Q: How does a small helical binder grip a surface where exposed nonpolar side chains lie among polar groups and positive charges? The target is a DUF4468 domain-containing protein from Sphingobacterium sp.

Target sequence: MKKIVMLLSLVFLTFKGYGQDALNPPLIDDVVTYSETINSDLNKDKLYGNLKAWLASNFSSDKVAIDLDDLANGKVIVRLGLTRSFESLTMTRSSDLKYYLQVDIKDQKYRYILKLTDHYHKQTSQTVPELIEIANGRKKTMTNTSPYAKKQVQLISDTSNEIIQSLKEKIEFVDDF

Starting minibinder: MDERSVERLFEAYLRKYPGSDLEEMVQEIYFHYHLDHKLDGEPNEEDYEEIRRFVIRLLRERR

Backbone model:
């Protein structure tokens, strides 16, 4: 029974992970976590070089902290900081997002693990799991609403998917010249 | 209660969510009113009910 439940959960996550359910980003131990292993035509050195170029070109140096950069073992760990906005009724509101990103690289294969490690929104104080519950109507509070929490969770999902797609595009880059 | 602010929120809400439930509307208006007025007090039922009554009045006046 446990093995069948785990298998069904894996299948569910794979289908849901295509961004079709932006109000239910995947949670592992109460942390929004995306992970995927991807086959590539590029060797390890090329994938690593592209990854480093992606980090240098897509993030300002004060918004990236490199915790590990280990070509020999094909492992890079960084922390990312981003600010994103959404429109609420009459005003633009902003959230600060901090991510942990691990990329493991081998010849013709890479894996990323992206975790939302911090979420700050000046106007509200819920944890991310609580936001997901409120956004989906499973929890009510006077300090947030379902429509507002939906925007906060959508922002998280859209930002996470932007990071993932940007990484995939750049790590697989092949120079025509 | 700043009735002009509640009325602005009411009008903004109806533009985005025409035909929504009264209680959903009041909750959203109250929440944004609290955010906009930087109330450092805890949410309270009396302020909520005052806004609710005013929103009901606004709805009646549109009919």
């Amino acid at each position: 029974m446990k093995k069948i439940v785990m298998l069904l959960s894996l299948v569910f996550l794979t289908f849901k992970g295509y961004g079709q359910d932006a109000l239910n980003p995947p949670l592992i131990d109460d942390v929004v976590t995306y992970s995927e292993t991807i086959n590539s035509d590029l060797n390890k050195d090329k994938l690593y070089g592209n990854l480093k170029a992606w980090l240098a070109s897509n993030f300002s140096s004060d918004k990236v902290a490199i915790d590990l950069d280990d070509l020999a073992n094909g492992k890079v760990i960084v922390r990312l900081g981003l600010t994103r906005s959404f429109e609420s009724l009459t005003m633009t509101r902003s959230s600060d997002l901090k991510y942990y990103l691990q990329v493991d690289i081998k010849d013709q294969k890479y894996r990323y693990i992206l975790k939302l490690t911090d979420h700050y929104h000046k106007q509200t104080s819920q944890t991310v799991p609580e936001l997901i519950e409120i956004a989906n109507g499973r929890k009510k509070t006077m300090t947030n609403t379902s429509p507002y929490a939906k925007k906060q969770v959508q922002l998280i999902s859209d930002t996470s998917n932007e990071i993932i797609q940007s990484l995939k595009e750049k790590i697989e880059f092949v120079d025509d010249f | 209660m700043d009735e002009r602010s509640v009325e602005r929120l009411f009008e903004a809400y109806l533009r985005k969510y025409p035909g929504s439930d009264l209680e959903e509307m009041v909750q959203e208006i109250y929440f944004h009113y609290h955010l906009d007025h930087k109330l450092d007090g805890e949410p309270n039922e009396e302020d909520y009910e005052e806004i609710r009554r005013f929103v009901i009045r606004l709805l009646r006046e549109r009919r």

A: It has to cover nonpolar surface without stranding polar groups that would otherwise bond to water. The starting binder relies mainly on helix 2, which meets the target around T145, Y148 and R93, while helix 1 rests against target L89. All structures and outcomes here are computed rather than measured, with each effect reflecting how a structure prediction model rates the interface.

Q: With that as the working design, what does E28A/Y30A do?

A: It scores far below the start. In helix 2, E28 hydrogen-bonds to target T145 and touches P147, while Y30 leans on target M142. Alanine lacks both the carboxylate and the ring, and the binder is no longer placed reliably. Either loss could be responsible.

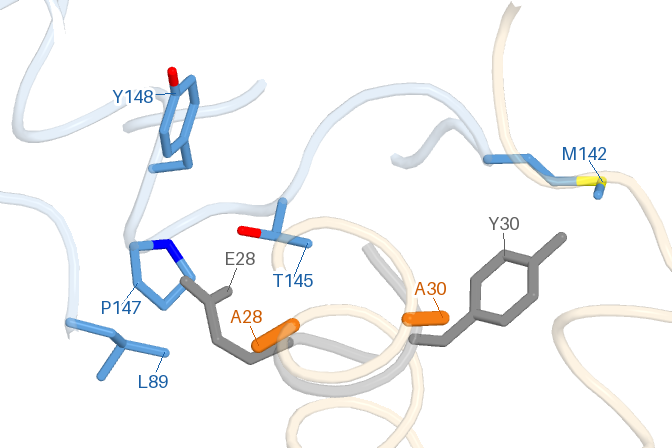
E28A/Y30A, with old side chains in gray, new ones in orange, and target residues including M142, T145 and P147 in blue. Here and below, any dashes link polar atoms that lie close in one sampled model; the description keeps to bonds found in a majority of the models.

Q: What about Y17F/H32L?

A: This design is a poorer predicted binder. H32 in helix 2 lies against target L89, and the binder's loop residue Y17 grazes target L89, P147 and K151. Both swaps remove polar groups, which may matter, but the new arrangement is too uncertain to tell.

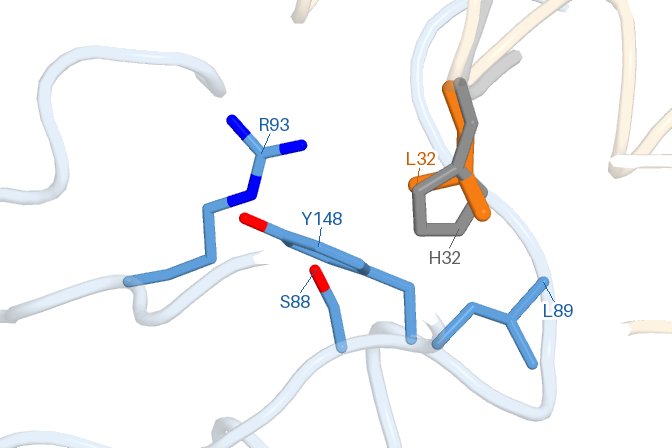
H32L beside target S88, L89, R93 and Y148.

Q: And L14M/S20T/F31V/H32S?

A: It comes out behind in the prediction. Binder L14 and S20 have no lasting contact with the target, whereas F31 nestles among target T124, T143, N144, T145 and Y148. Shrinking F31 and H32 together plausibly removes useful packing, though there is no dependable model of the result.

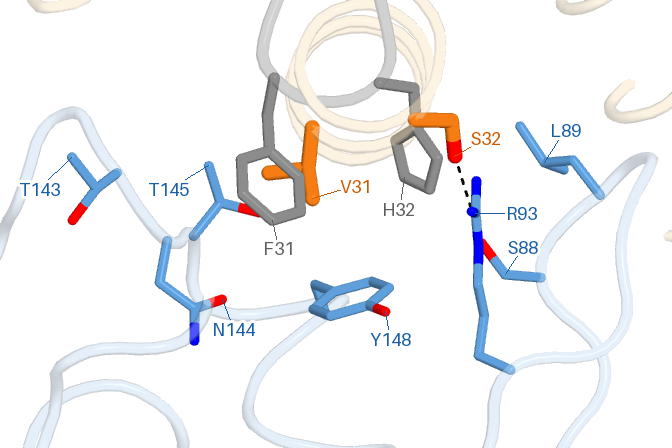
F31V/H32S near target L89, N144, T145 and Y148.

Q: How does E28N/F31N/L35K/Y48M fare?

A: It is predicted to bind much more weakly, with no settled placement. Binder L35 normally sits against target Q123 and Y148, while Y48 in helix 3 makes no regular contact. Turning nonpolar 31 and 35 polar probably spoils the face of helix 2, but shortening E28 could contribute too.

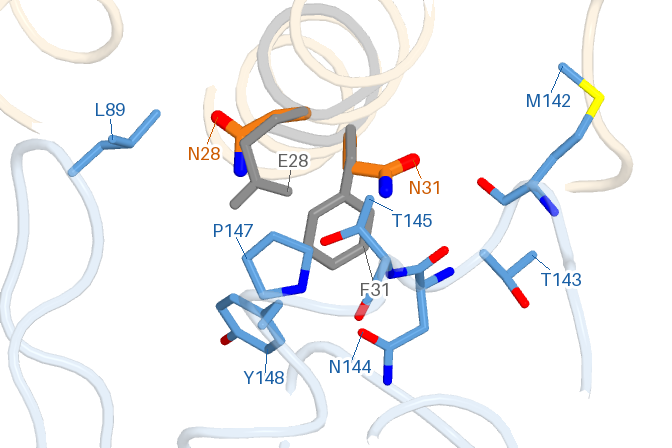
E28N/F31N laid onto the working design's pose, near target T143, T145, P147 and Y148.

Q: What happens with L9P/K16F/E28P/F31L?

A: The design falls far behind in the prediction, and its contacts are unclear. In helix 1, L9 skims target L89 and T90, and K16 sits near target K151. Proline lacks the backbone NH that a helix uses for hydrogen bonding, so the swaps at 9 and 28 may distort both contacting helices. K16F and F31L cannot be judged separately.

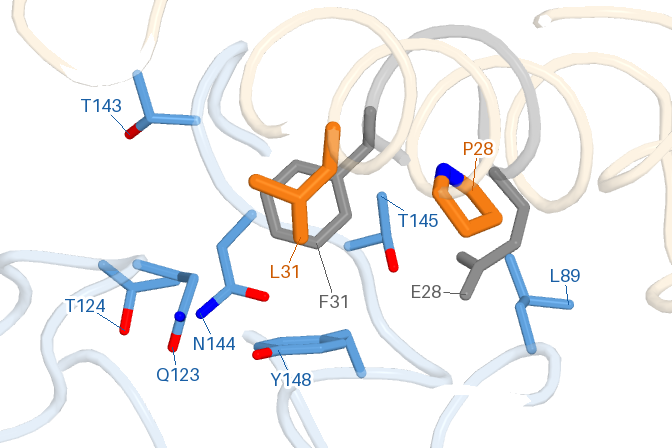
E28P/F31L with target T143, N144, T145 and Y148.

Q: What does L35N do alone?

A: It scores below the working design. Asparagine is close to leucine in size but offers an amide where leucine lays hydrocarbon against target Q123 and Y148. That suggests a preference for nonpolar surface here, although the variant has no trustworthy bound structure.

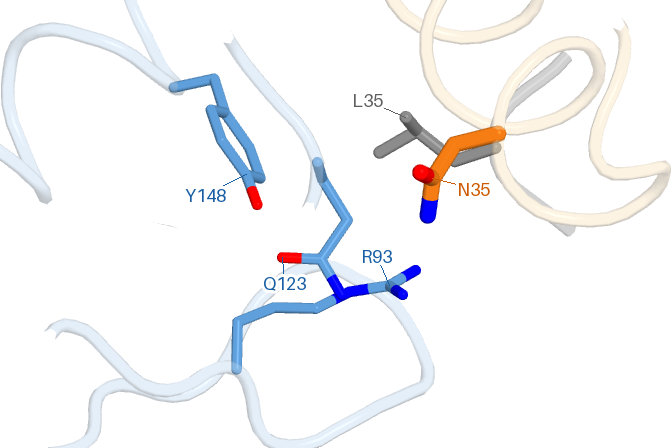
L35N laid onto the working design's pose, beside target R93, Q123 and Y148.

Q: How about E28D/F31R?

A: Predicted binding is weaker. Aspartate keeps the charge at 28 but may fall short of target T145, and arginine brings a charge where F31 meets the target's loop and Y148. With the docking uncertain, both remain possible explanations.

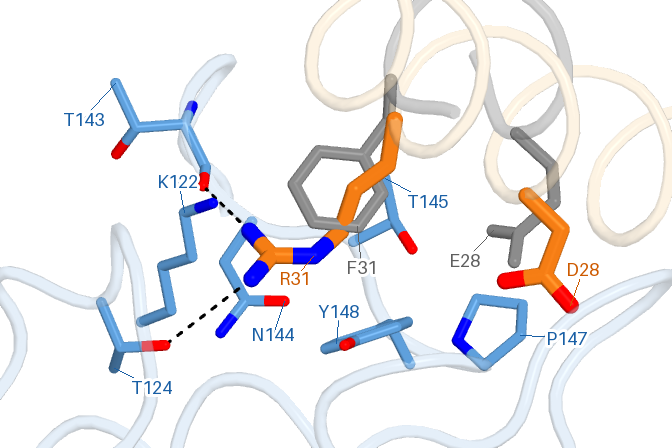
E28D/F31R near target K122, T145, P147 and Y148.

Q: And E28K/L35F?

A: This is a much poorer predicted binder, with no clear position on the target. Lysine cannot accept a hydrogen bond from target T145 as glutamate can, and a rigid ring may fit less well than leucine beside target Q123 and Y148. Their effects cannot be separated.

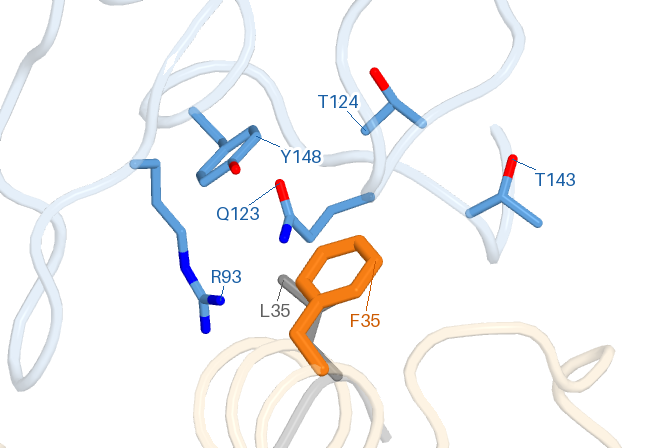
L35F among target R93, Q123, T124 and Y148.

Q: What does L35M give?

A: It scores about level, so the start remains the working design. Methionine keeps the contacts with target Q123 and Y148 and also reaches R93, suggesting that a flexible nonpolar chain can stand in for leucine. Elsewhere, binder L9 settles against target L89, while binder K38 approaches the like-charged target K122.

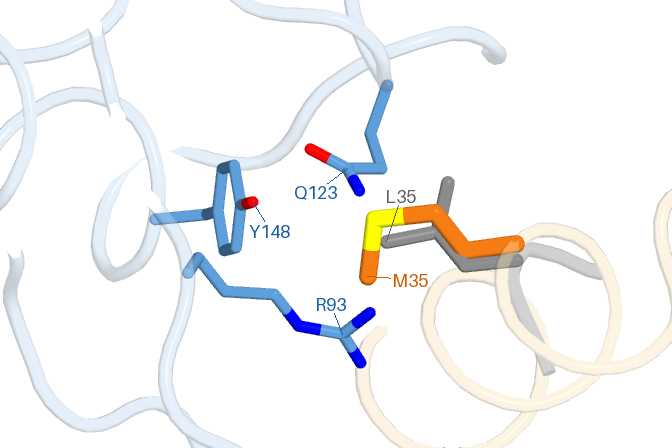
L35M beside target R93, Q123 and Y148.

Q: What about Y13H/F31Y/L35E/D36S?

A: It scores far below the working design, and its new contacts cannot be trusted. The swaps alter Y13, which rests on target L89, add polarity at 31 and 35, and remove the carboxylate that D36 pairs with target R93. Any of these could contribute.

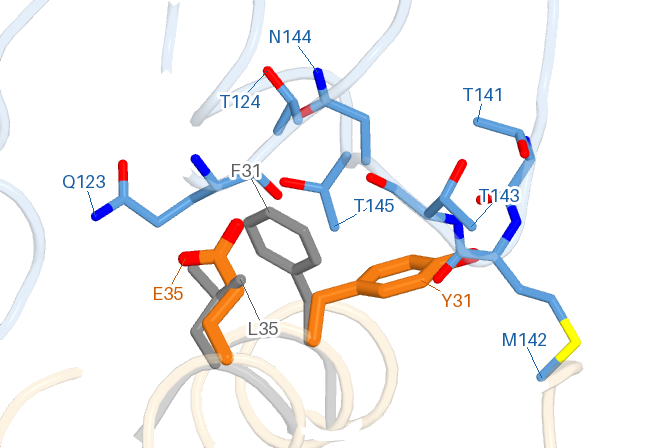
F31Y/L35E laid onto the working design's pose, near target Q123, T124, T143 and T145.

Q: How does Y13N/F31L fare?

A: It comes out far ahead in the prediction and becomes the working design. L31 keeps target N144, T145 and Y148 but gives up T124 and T143, and N13 only brushes target L89. Meanwhile, binder L9 and K16 close onto target L89, and Y17 onto target P147. Smaller side chains may let the binder seat better as a whole, but neither swap can take the credit alone.

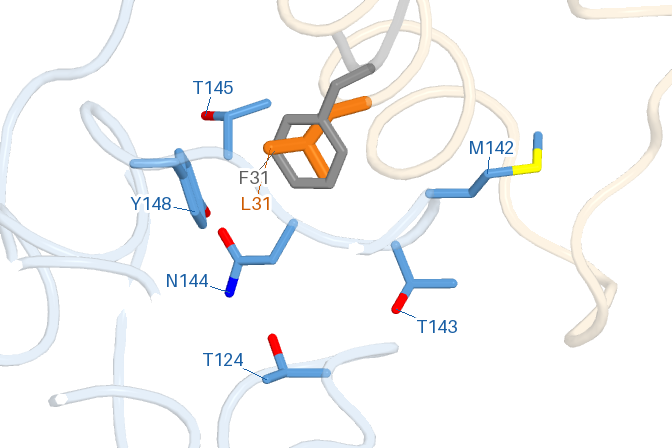
F31L with target T124, T143, N144, T145 and Y148.

Q: What does K16E do from there?

A: The design is predicted to bind much more tightly, and the swap is kept. Binder K16 holds a positive charge near target K151, and glutamate turns that likely repulsion into a salt bridge. It also hydrogen-bonds to the backbone of target L89 while still lying against that residue. Binder N13 gains contact with target L89 and binder E45 loses target M142, but the new polar pairings are the likeliest explanation.

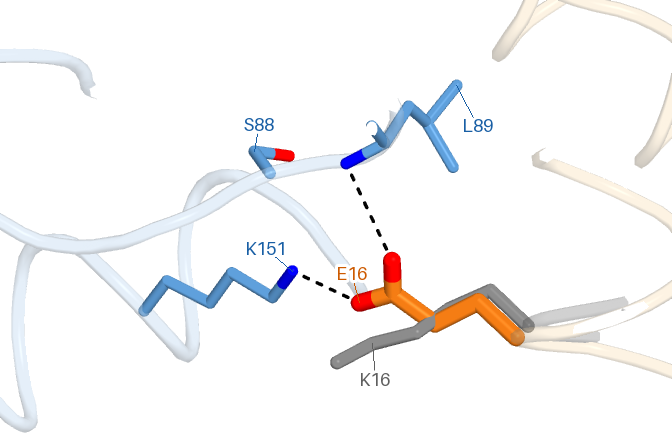
K16E beside target S88, L89 and K151.

Q: And Y17W?

A: It is a much poorer predicted binder. Tryptophan keeps tyrosine's contacts with target L89 and P147 and adds K151, while binder N13 loses its hold on target L89. The larger ring might crowd the area where E16 meets the target, but the contacts alone do not explain so large a drop.

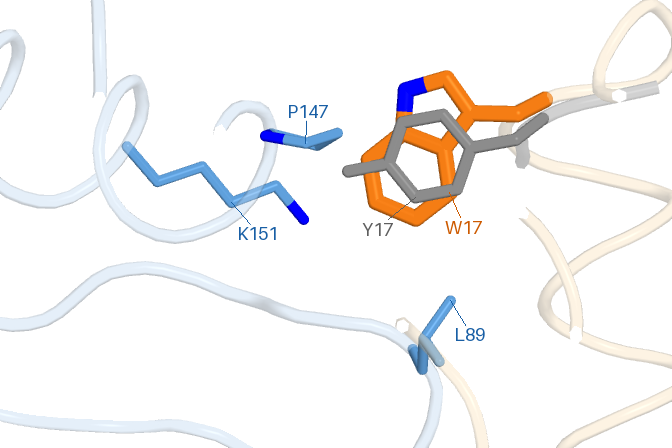
Y17W beside target L89, P147 and K151.

Q: What happens with Q27R/H32N?

A: It scores below the working design. Q27 only skims target T145, whereas arginine hydrogen-bonds to the target backbone at T141 and N144. H32 now hydrogen-bonds to target S88 and fits against S88, L89 and Y148. Asparagine keeps that bond and the L89 contact, and adds a backbone hydrogen bond to target R93, but loses the close fit with S88 and Y148. Binder N13 also slips off target L89. The lost packing may outweigh the added bonds.

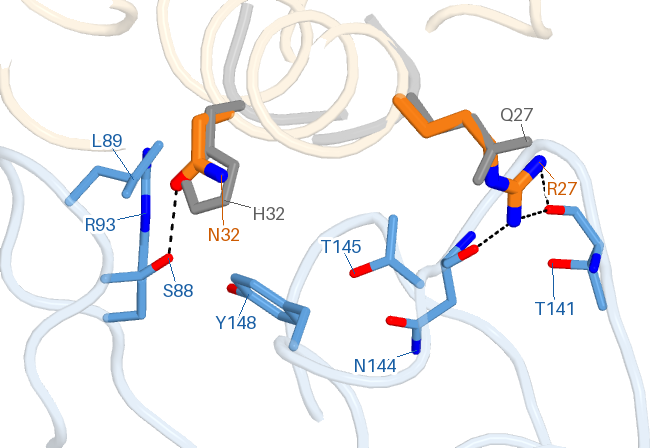
Q27R/H32N with target S88, L89, R93, T141, N144 and Y148.

Q: How about S5A/L35M/D47G/Y48L?

A: This is a better predicted binder, and all four swaps join the working design. In helix 3, L48 rests against target M142, which tyrosine only grazed. M35 keeps target Q123 and Y148 but lacks the R93 contact that leucine has by this stage. Positions 5 and 47 make no consistent target contact before or after. Since L35M alone was neutral in the starting binder, Y48L is a plausible contributor, though no design isolates it.

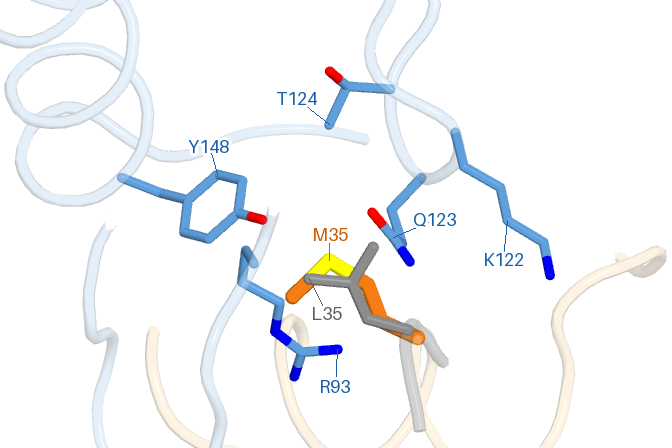
L35M among target R93, K122, Q123, T124 and Y148.

Q: What does H37E do?

A: It comes out behind in the prediction. Neither side chain at this helix 2 position keeps in touch with the target. Binder L31 gains target T143 and binder L9 loses target T90, shifts that offer no clear explanation.

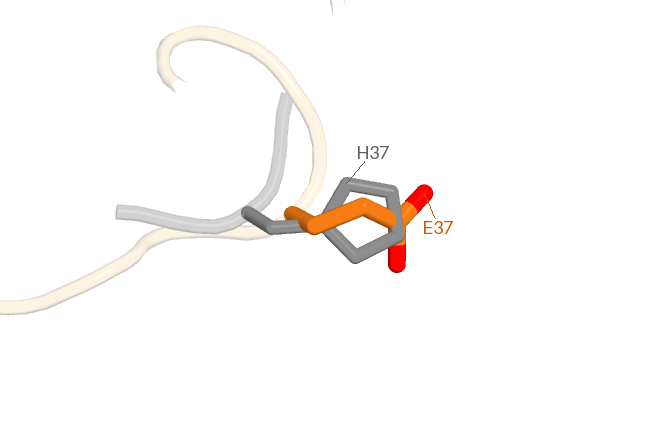
H37E, with no target residue close enough to be drawn.

Q: And D21P/H34R?

A: Predicted binding is essentially unchanged, and the working design stays. Loop position 21 and helix 2 position 34 do not engage the target in either form, which may be why they tolerate the swaps. Binder M35 picks up target R93 without evident benefit.

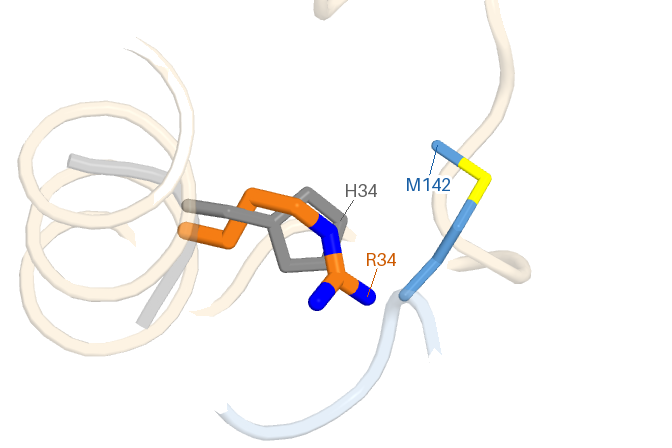
H34R with target M142.

Q: What about Q27H/E42P?

A: It scores on a par with the working design and is not adopted. Histidine lies against target T145 more fully than glutamine does, while proline in the binder's loop gives up a faint touch on target T143. These changes may be minor, or may offset each other.

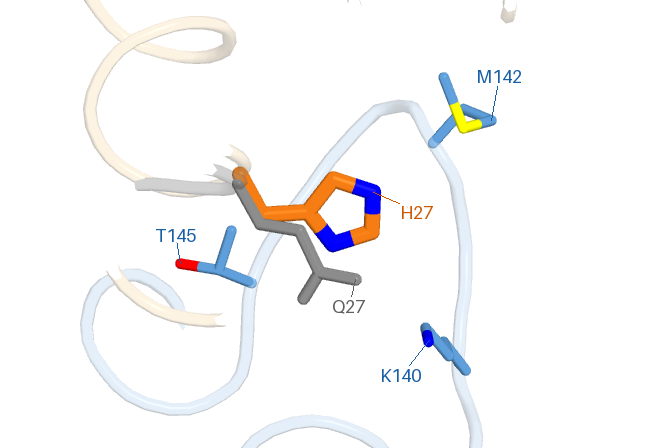
Q27H near target K140, M142 and T145.

Q: How does Y30V/M35D fare?

A: It is predicted to bind far more weakly. D35 forms a salt bridge with target R93 and keeps Q123 but leaves Y148, and V30 loses tyrosine's light touch on target M142. Binder Y17 gains a hydrogen bond to target S88 and contact with K151, yet binder L9, L31 and P43 lose target T90, T145 and M142, respectively. The new polar pairings apparently cannot repay the lost packing, though either swap could be the cause.

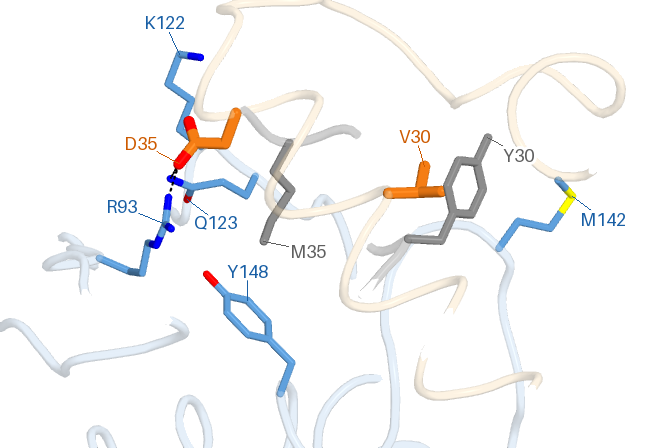
Y30V/M35D with target R93, Q123, M142 and Y148.

Q: Which design is best overall?

A: The one carrying S5A/Y13N/K16E/F31L/L35M/D47G/Y48L, which scores far above the start and has a confidently predicted interface.

Its sequence: MDERAVERLFEANLREYPGSDLEEMVQEIYLHYHMDHKLDGEPNEEGLEEIRRFVIRLLRERR

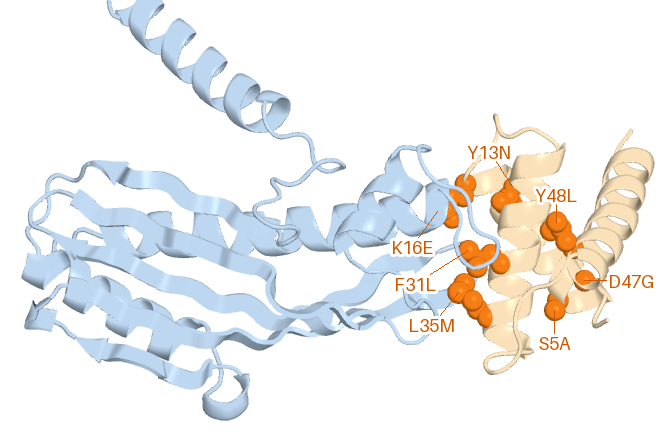
The whole final complex, with the target pale blue, the binder pale orange, and side chains that differ from the start as orange spheres.

Q: So what does this target want from a binder?

A: The predictions favor snug nonpolar packing flanked by well-placed acids. The clearest single lesson is glutamate at binder position 16, which pairs with target K151 and bonds to the backbone of L89. The best design also keeps E28 for target T145 and D36 for target R93, though those positions change only alongside others.

For packing, binder L9, A12, Y17 and H32 surround target L89, with H32 also bonding to target S88. Target Y148 appears best served by medium-sized nonpolar side chains: leucine at 31, favored together with asparagine at 13, and leucine or methionine at 35. Binder P43 and L48 cover target M142.

The predictions argue against lysine at 16, tryptophan at 17, asparagine at 35 and glutamate at 37. Combined swaps also cast doubt on charges at 31 or 35, replacing E28 or H32, and prolines within the contacting helices. An extra hydrogen bond or salt bridge appears worthwhile only when the packing around it survives.